Student: The target is a MerR-family helix-turn-helix regulatory protein from Bacillales, possibly just one domain of it, and the binder is a nanobody.
Target sequence: MRLTASKFAKLADTMARTLRHYRQLGILVPPHKNEKNHYIYVNADFKRLHEIQLLLPKHTMEFLKEAFEVLNSKNNSSLQD
Starting nanobody: QVQLQESGGGLVQAGGSLRLSCAVSGSISRIPDMGWYRQAPGKQREFVASIDTDGSTLYRDSVKGRFTISRDNAKNTVYLQMNSLKPEDTAVYYCNAELQYDDDDAEFPDYWGQGTQVTVSS

In silico complex, binder last:
């Protein structure tokens, strides 16, 4: 499923502004844009968003950025909560 | 600016139907992306359905096949036809309009209606 930020936010029960904030911090950045230059979220991004939401009560946004950068370099498919 | 006015809520028995309306007024050059959200007591607001400027629709899985969003561009009005209603659909339903969509650094202004109560009795 390929979703704009607005549609992805709707299905994830979050706000497009939250997704923009995560893109600016580098903790959730979709790799593709459509022909209108909109970021495109895919099914795997729901898992990443869920992981971010589980970590937020414990950590600052800067810590999460650093943690996800390390995990992305090690192949994110093996990430645990 | 933009104002949203919901109507059509009420009390209905399970299995029944309601149609919600959201009239958009104010000075805009194009009809924005429109949607419906709902909030049940003690729960977070959740997405229900949306329709974009191209007429493409999106639905929460729990309402697919029962709810239909549509729009009448001539009247600047969005509708939510709700069929086969269940007690779980009981909530305040809010209309939402997104006027800007930006991939960069701009704020995303959105507008909300006051909400209309939908109560589905068993």
What kind of protein is this, and what does the binding site look like?

Tutor: MerR proteins are bacterial transcription regulators that bind DNA. The site is mostly helical and strongly positive: K7, K10, R17, R20 and R23 sit on helices, with the greasy L11, A16 and L19 among them. H38 and Y39 lie on strands, and Y41 on a loop. Residue numbers simply count along each chain, not by an antibody scheme. Nothing here has been made or tested in a lab; structures and binding effects alike are computed. The starting nanobody has no pose the model trusts, so its contacts can't be read.

Student: Take Y59W+D105H, in CDR2 and CDR3. Is this mutant worse at binding the target than the running best, which is still the start?

Tutor: No, it is predicted to be equivalent, so the start stays. Neither the old nor the new side chains have a reliable placement, so the contacts can't say why.

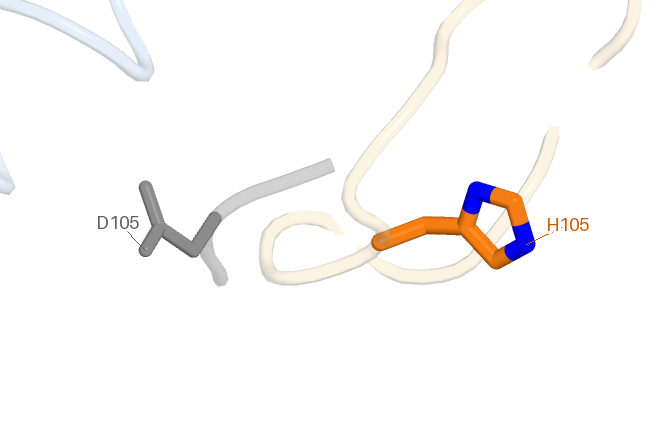
Close-up of D105H, with the old side chain in gray and the new one in orange; no target residue is close enough to be drawn. Here and below, any dashes link polar atoms that lie close in one sampled model; only those that persist from model to model count as bonds in the text.

Student: Next is L58D+Y101V, again one mutation in CDR2 and one in CDR3. Should it be considered a downgrade from the running best?

Tutor: Yes, a predicted downgrade, and the start is kept. The pose is still unreliable, so the model can't show what either mutation did at the interface.

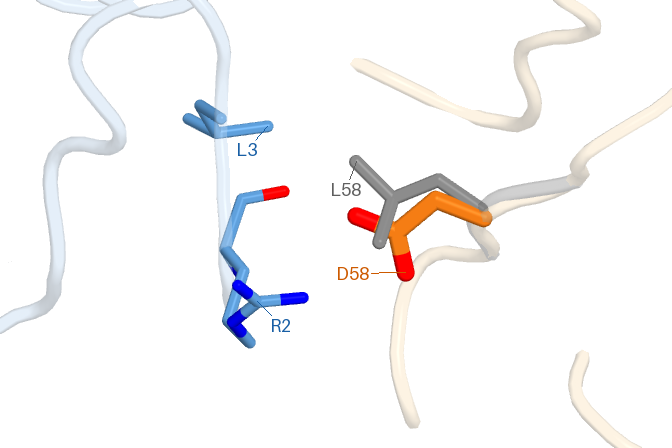
Close-up of L58D, with target residues R2 and L3 drawn.

Student: Can I order S56E+D105Y+E107D without worrying about losing binding?

Tutor: Yes, binding is predicted to improve, and this mutant becomes the running best. It also has a trusted pose. In CDR2, E56 forms a salt bridge with the target's K7; in CDR3, D107 forms one with R20, while Y105 has no steady contact yet. Acids facing a basic surface probably help, but the three mutations came together, so none can be credited alone.

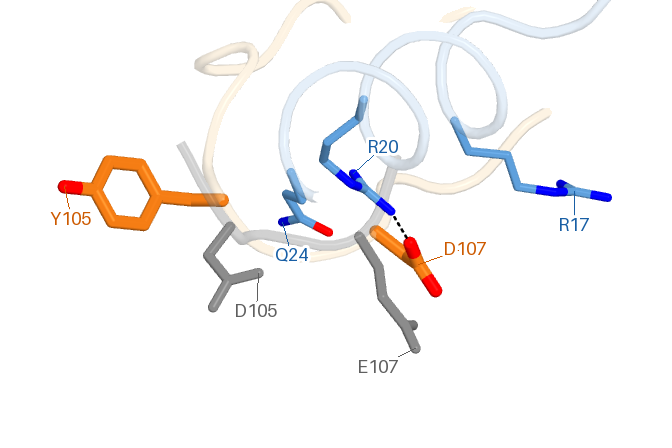
Close-up of E107D and D105Y, with target residues R17, R20 and Q24 drawn.

Student: Now L58H+Q100S+D104W. Is that worse than the running best?

Tutor: Yes, it is predicted to be far worse, and it is dropped. In the running best, L58 packs on K7, K10 and L11, and D104 makes salt bridges with R23 and K33 plus an H-bond to Y39. Q100 has no steady contact. The mutant has no dependable pose, but W104 can't replace the lost negative charge, which is a likely part of the cost.

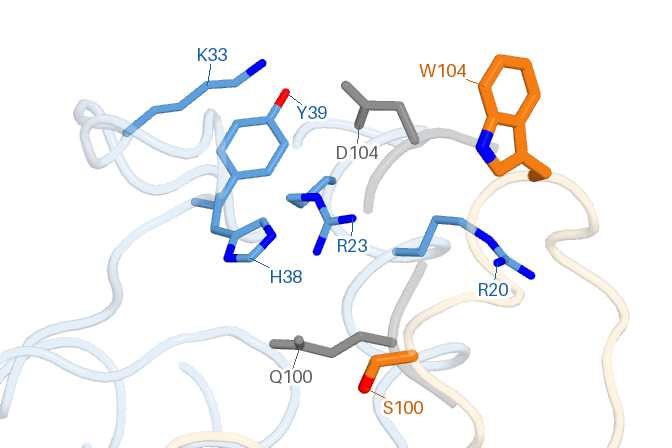
Close-up of D104W and Q100S, laid onto the earlier design's pose, with target residues R20, R23, K33, H38 and Y39 drawn.

Student: What about three CDR2 mutations, E56L+L58K+Y59F? A downgrade or not?

Tutor: A large downgrade, by prediction, so the running best stands. E56 had its salt bridge with K7, L58 its packing on K7, K10 and L11, and Y59 only a slight touch on L11. No reliable pose replaces them. The mutant swaps an acid for a greasy residue and a greasy residue for a positive one, which probably suits this lysine-rich patch badly.

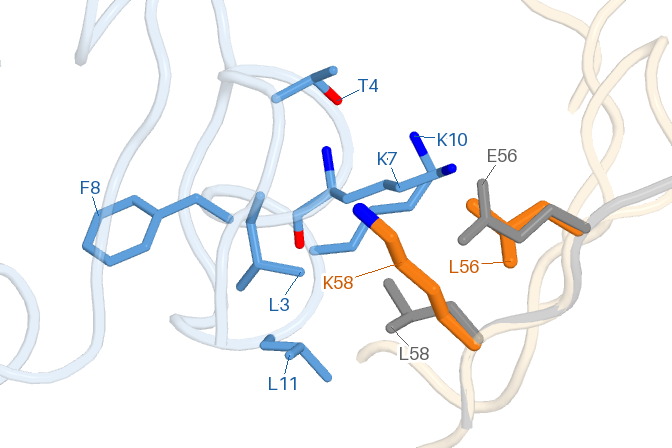
Close-up of L58K and E56L, laid onto the earlier design's pose, with target residues L3, T4, K7, F8, K10 and L11 drawn.

Student: Can I order L58R+Y59F+D104L and expect binding to hold?

Tutor: No, binding is expected to drop sharply, and the mutant is set aside. It gives up L58's packing and D104's salt bridges with R23 and K33, again without a trusted pose. L104 is uncharged, so it can't pair with those basic residues; that may be part of the loss, though the mutations can't be separated.

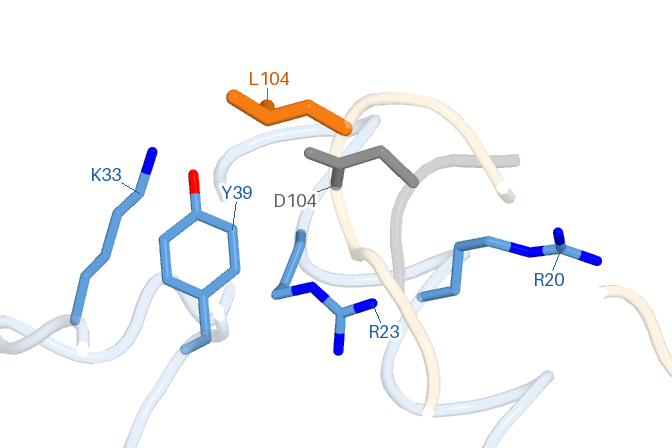
Close-up of D104L, with target residues R20, R23, K33 and Y39 drawn.

Student: Then P32G+D104E+F108P, one mutation in CDR1 and two in CDR3. Is it worse than the running best?

Tutor: No, it is predicted to be better, and it becomes the running best. The pose shifts. D104 gives up R23, K33 and Y39, while E104 packs on H38 and pairs backbone to backbone with S6. Positions 32 and 108 have no steady contact before or after. Elsewhere, D33 gains a salt bridge with K10, D103 gains one with R20, and Y105 now packs on A5; D107 loses its bridge to R20. With so much moving, no single mutation earns the credit.

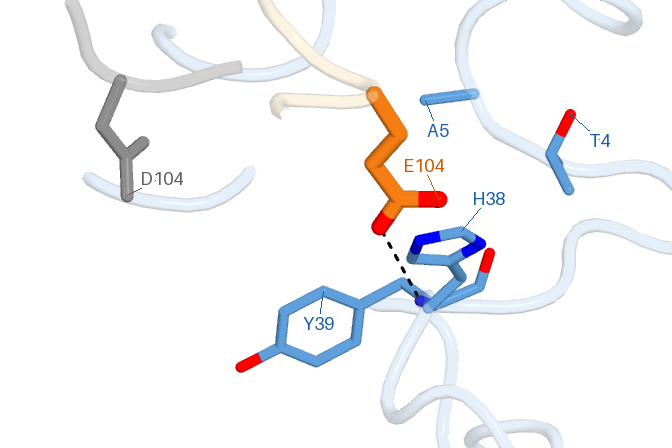
Close-up of D104E, with target residues T4, A5, H38 and Y39 drawn.

Student: Should D33F+E98K+D107S be considered a downgrade?

Tutor: Yes, a large one by prediction, so the running best is unchanged. D33 and E98 both form salt bridges with K10, and D107 now bridges R17 while its side chain H-bonds to the backbone of A16 and R17. The mutant removes all three acids and has no reliable pose. Losing that much negative charge against a basic surface is a likely reason.

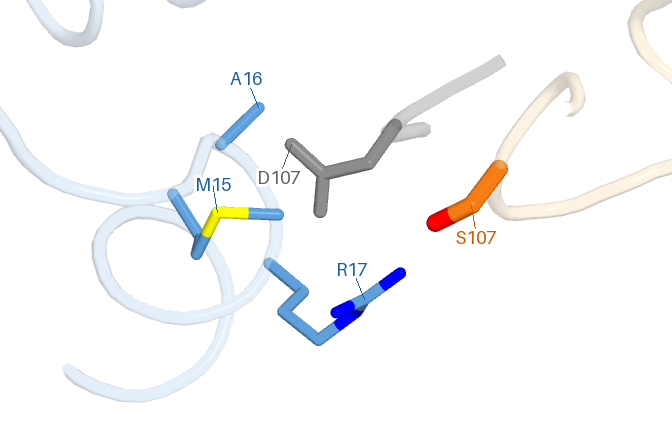
Close-up of D107S, laid onto the earlier design's pose, with target residues M15, A16 and R17 drawn.

Student: Can I order D33Y+Y105Q+A106D without losing binding?

Tutor: No, binding likely drops a great deal in the model's view, and the mutant is not kept. D33 loses its bridge to K10. Y105 is now a hub: it packs on A5, L19, R20, R23, Y39 and Y41, and H-bonds to R23 and Y41, with a backbone H-bond to R20. Q105 has no aromatic ring to fill that space, which probably hurts. A106 only grazed A16 and R20.

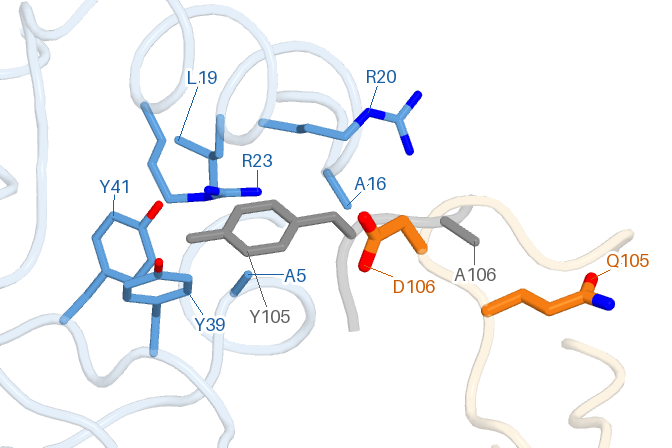
Close-up of Y105Q and A106D, laid onto the earlier design's pose, with target residues A5, A16, L19, R20, R23, Y39 and Y41 drawn.

Student: Y105F would keep the ring. Is S50N+L58F+Y105F worse than the running best?

Tutor: Yes, far worse by prediction, and it is discarded. F105 lacks the hydroxyl, so it can't keep Y105's side-chain H-bonds to both R23 and Y41. But S50 also packed on K10, and L58 on K7, K10 and L11, so the loss can't be pinned on one position, and the new pose isn't trustworthy.

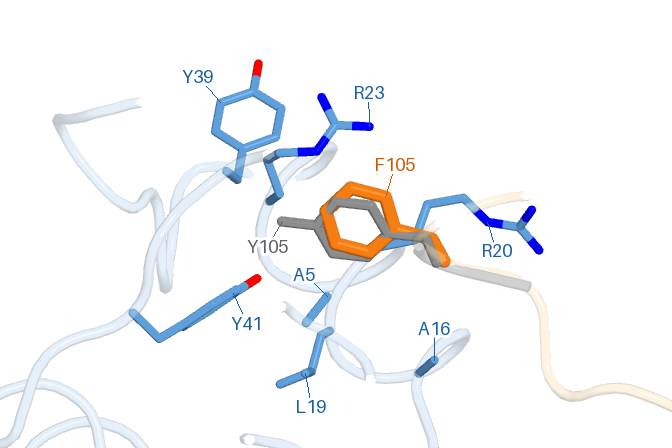
Close-up of Y105F, with target residues A5, A16, L19, R20, R23, Y39 and Y41 drawn.

Student: Now Y59L+Y101T. Downgrade, upgrade or lateral move?

Tutor: A predicted upgrade, and the new running best. The contacts don't explain it: residue 59 grazes L11 either way, and residue 101 has no steady contact before or after.

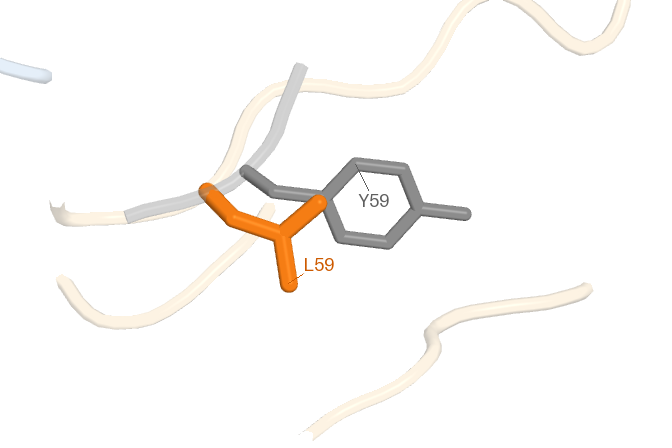
Close-up of Y59L; no target residue is close enough to be drawn.

Student: Can I order Q100K+D110A, both in CDR3, without worrying?

Tutor: Yes, binding is expected to improve, and this mutant is carried forward. Neither position steadily touches the target with the old or the new residue, and S50 even loses its packing on K10, so the gain is unexplained.

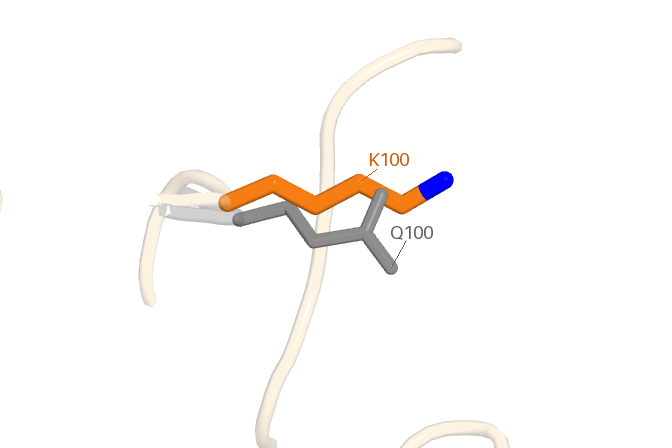
Close-up of Q100K; no target residue is close enough to be drawn.

Student: Is E98Y+Y105M worse than the running best?

Tutor: Yes, much worse by prediction, so it goes no further. E98 loses its salt bridge with K10, since tyrosine is normally uncharged, and Y105's many contacts go too. No trusted pose shows what Y98 or M105 does instead.

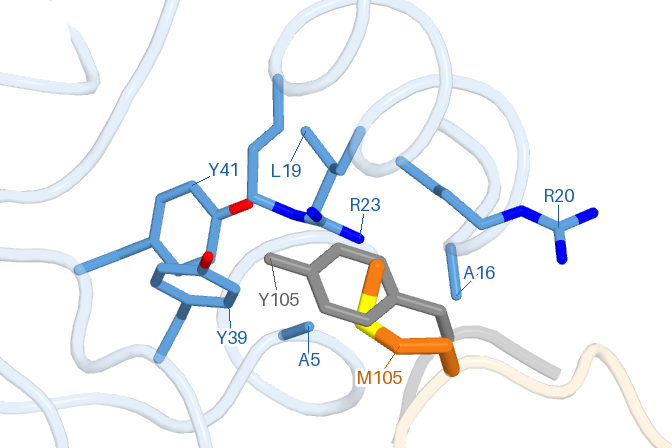
Close-up of Y105M, with target residues A5, A16, L19, R20, R23, Y39 and Y41 drawn.

Student: Should E56D+L59Y+Y105D count as a downgrade?

Tutor: Yes, a plain one by prediction though not a large one, and the running best stays. This pose is readable. D56, one carbon shorter than E56, only grazes K7. D105 gains a salt bridge with R23 but keeps packing only on R20, losing A5, L19, Y39 and Y41. Residue 59 still just brushes L11. One new charge pair probably doesn't repay the lost contact area.

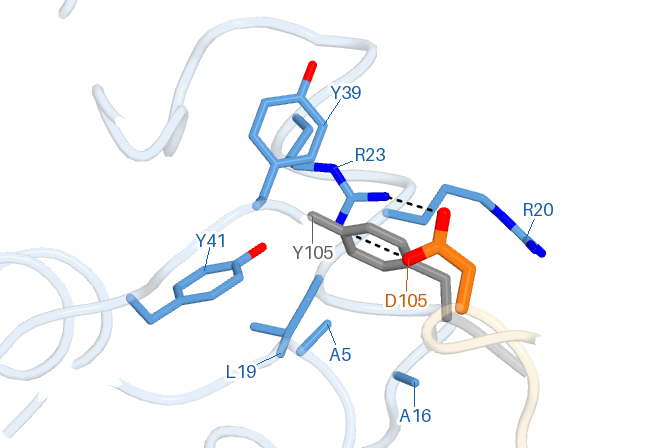
Close-up of Y105D, with target residues A5, A16, L19, R20, R23, Y39 and Y41 drawn.

Student: Can I order Y105M+D107L and keep binding?

Tutor: No, a large drop is predicted, and the mutant is rejected. Y105's hub is lost, along with D107's salt bridge to R17 and its H-bonds to the backbone of A16 and R17. L107 has no charge to offer R17, a probable part of the problem, though the pose is unreliable.

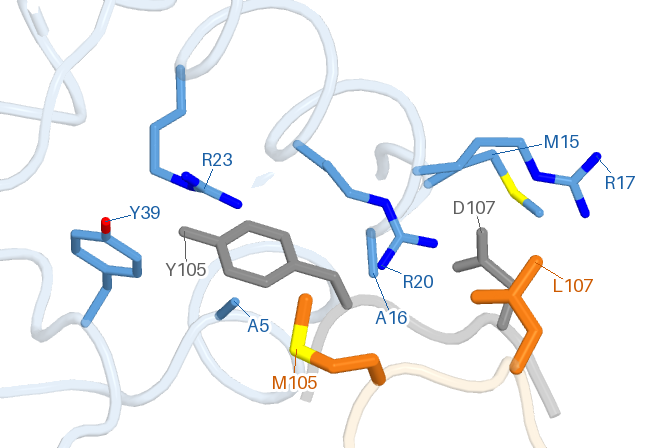
Close-up of Y105M and D107L, laid onto the earlier design's pose, with target residues A5, M15, A16, R17, R20, R23 and Y39 drawn.

Student: Is S50Q+Y105M worse than the running best?

Tutor: Yes, far worse by prediction, and it is not adopted. Q50 actually gains an H-bond to K10. M105 still packs on A5, L19 and R20 but loses R23, Y39 and Y41, and D103 loses its bridge to R20. The gain at K10 apparently doesn't make up for those losses.

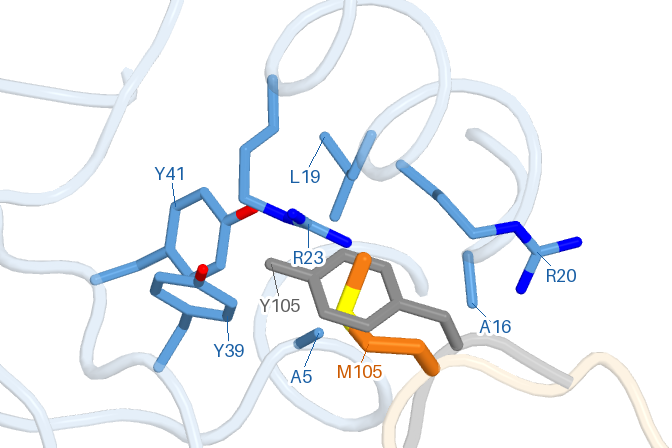
Close-up of Y105M, with target residues A5, A16, L19, R20, R23, Y39 and Y41 drawn.

Student: And L58F+Y105D, a downgrade?

Tutor: A large one, according to the predictions, so the running best holds. F58 packs on L3 and K7 but leaves K10 and L11. D105 has its salt bridge with R23 and the backbone H-bond to R20, but no packing. Phenylalanine is greasy too, so its different size and shape may matter, but Y105D clouds the comparison.

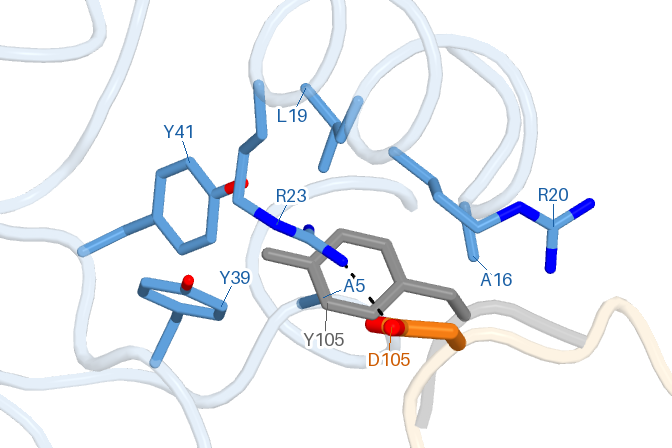
Close-up of Y105D, with target residues A5, A16, L19, R20, R23, Y39 and Y41 drawn.

Student: Last, can I order E98D+A106M+D107V, all in CDR3, without losing binding?

Tutor: No, binding is predicted to fall heavily, and the running best is kept. D98 keeps the salt bridge with K10, and residue 106 grazes A16 either way. V107 still packs on M15 and R17 but loses the salt bridge and the H-bonds to the backbone of A16 and R17. The lost charge is a likely contributor. L58 also loses its packing on K10.

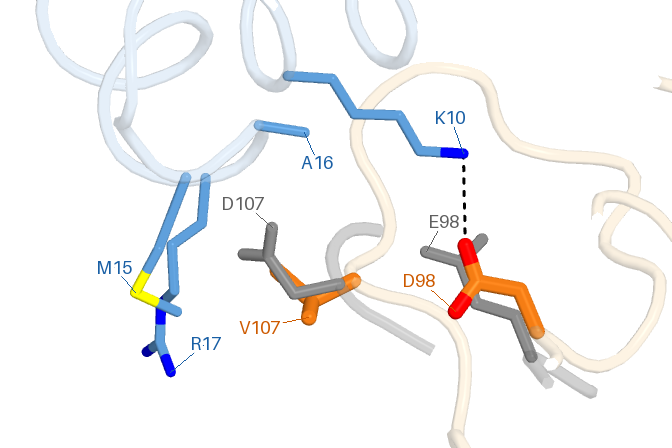
Close-up of D107V and E98D, with target residues K10, M15, A16 and R17 drawn.

Student: So which design finishes as the best?

Tutor: The one carrying Q100K+D110A on top of the earlier gains. It is predicted to be far better than the start, with a moderately confident interface.
Final nanobody: QVQLQESGGGLVQAGGSLRLSCAVSGSISRIGDMGWYRQAPGKQREFVASIDTDGETLLRDSVKGRFTISRDNAKNTVYLQMNSLKPEDTAVYYCNAELKTDDEYADPPAYWGQGTQVTVSS

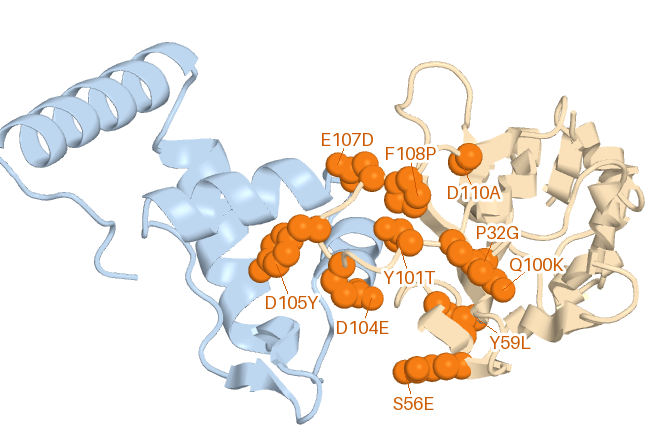
The whole final complex, target in pale blue and binder in pale orange, with side chains that differ from the start shown as orange spheres.

Student: What does this target want from a binder?

Tutor: Above all, the predictions favor acids placed against its lysines and arginines. D33 and E98 face K10, D52 and E56 face K7, D103 faces R20, and D107 faces R17. At 56, glutamate looks better than leucine or the shorter aspartate. At 107, serine, leucine and valine all sit in losing mutants. At 104, keep an acid: E104 binds around T4, S6 and H38, while tryptophan and leucine appear only in large losses.

Position 105 wants tyrosine, which combines a ring, a hydroxyl and broad packing. Glutamine, phenylalanine, methionine and aspartate there all come with losses, though always beside other mutations. Position 58 favors leucine on K7, K10 and L11; aspartate, histidine, lysine, arginine and phenylalanine all appear in losing mutants, again never alone. In the framework, F47 packs on K10 and L11 and R60 bridges D13; neither was varied, so keeping them is the cautious choice.

Avoid trading these acids for neutral or positive residues, and don't count on one new contact to pay for a lost hub. Finally, Y59L+Y101T and Q100K+D110A are predicted to help without any clear contact to explain it, so treat them as useful observations, not rules.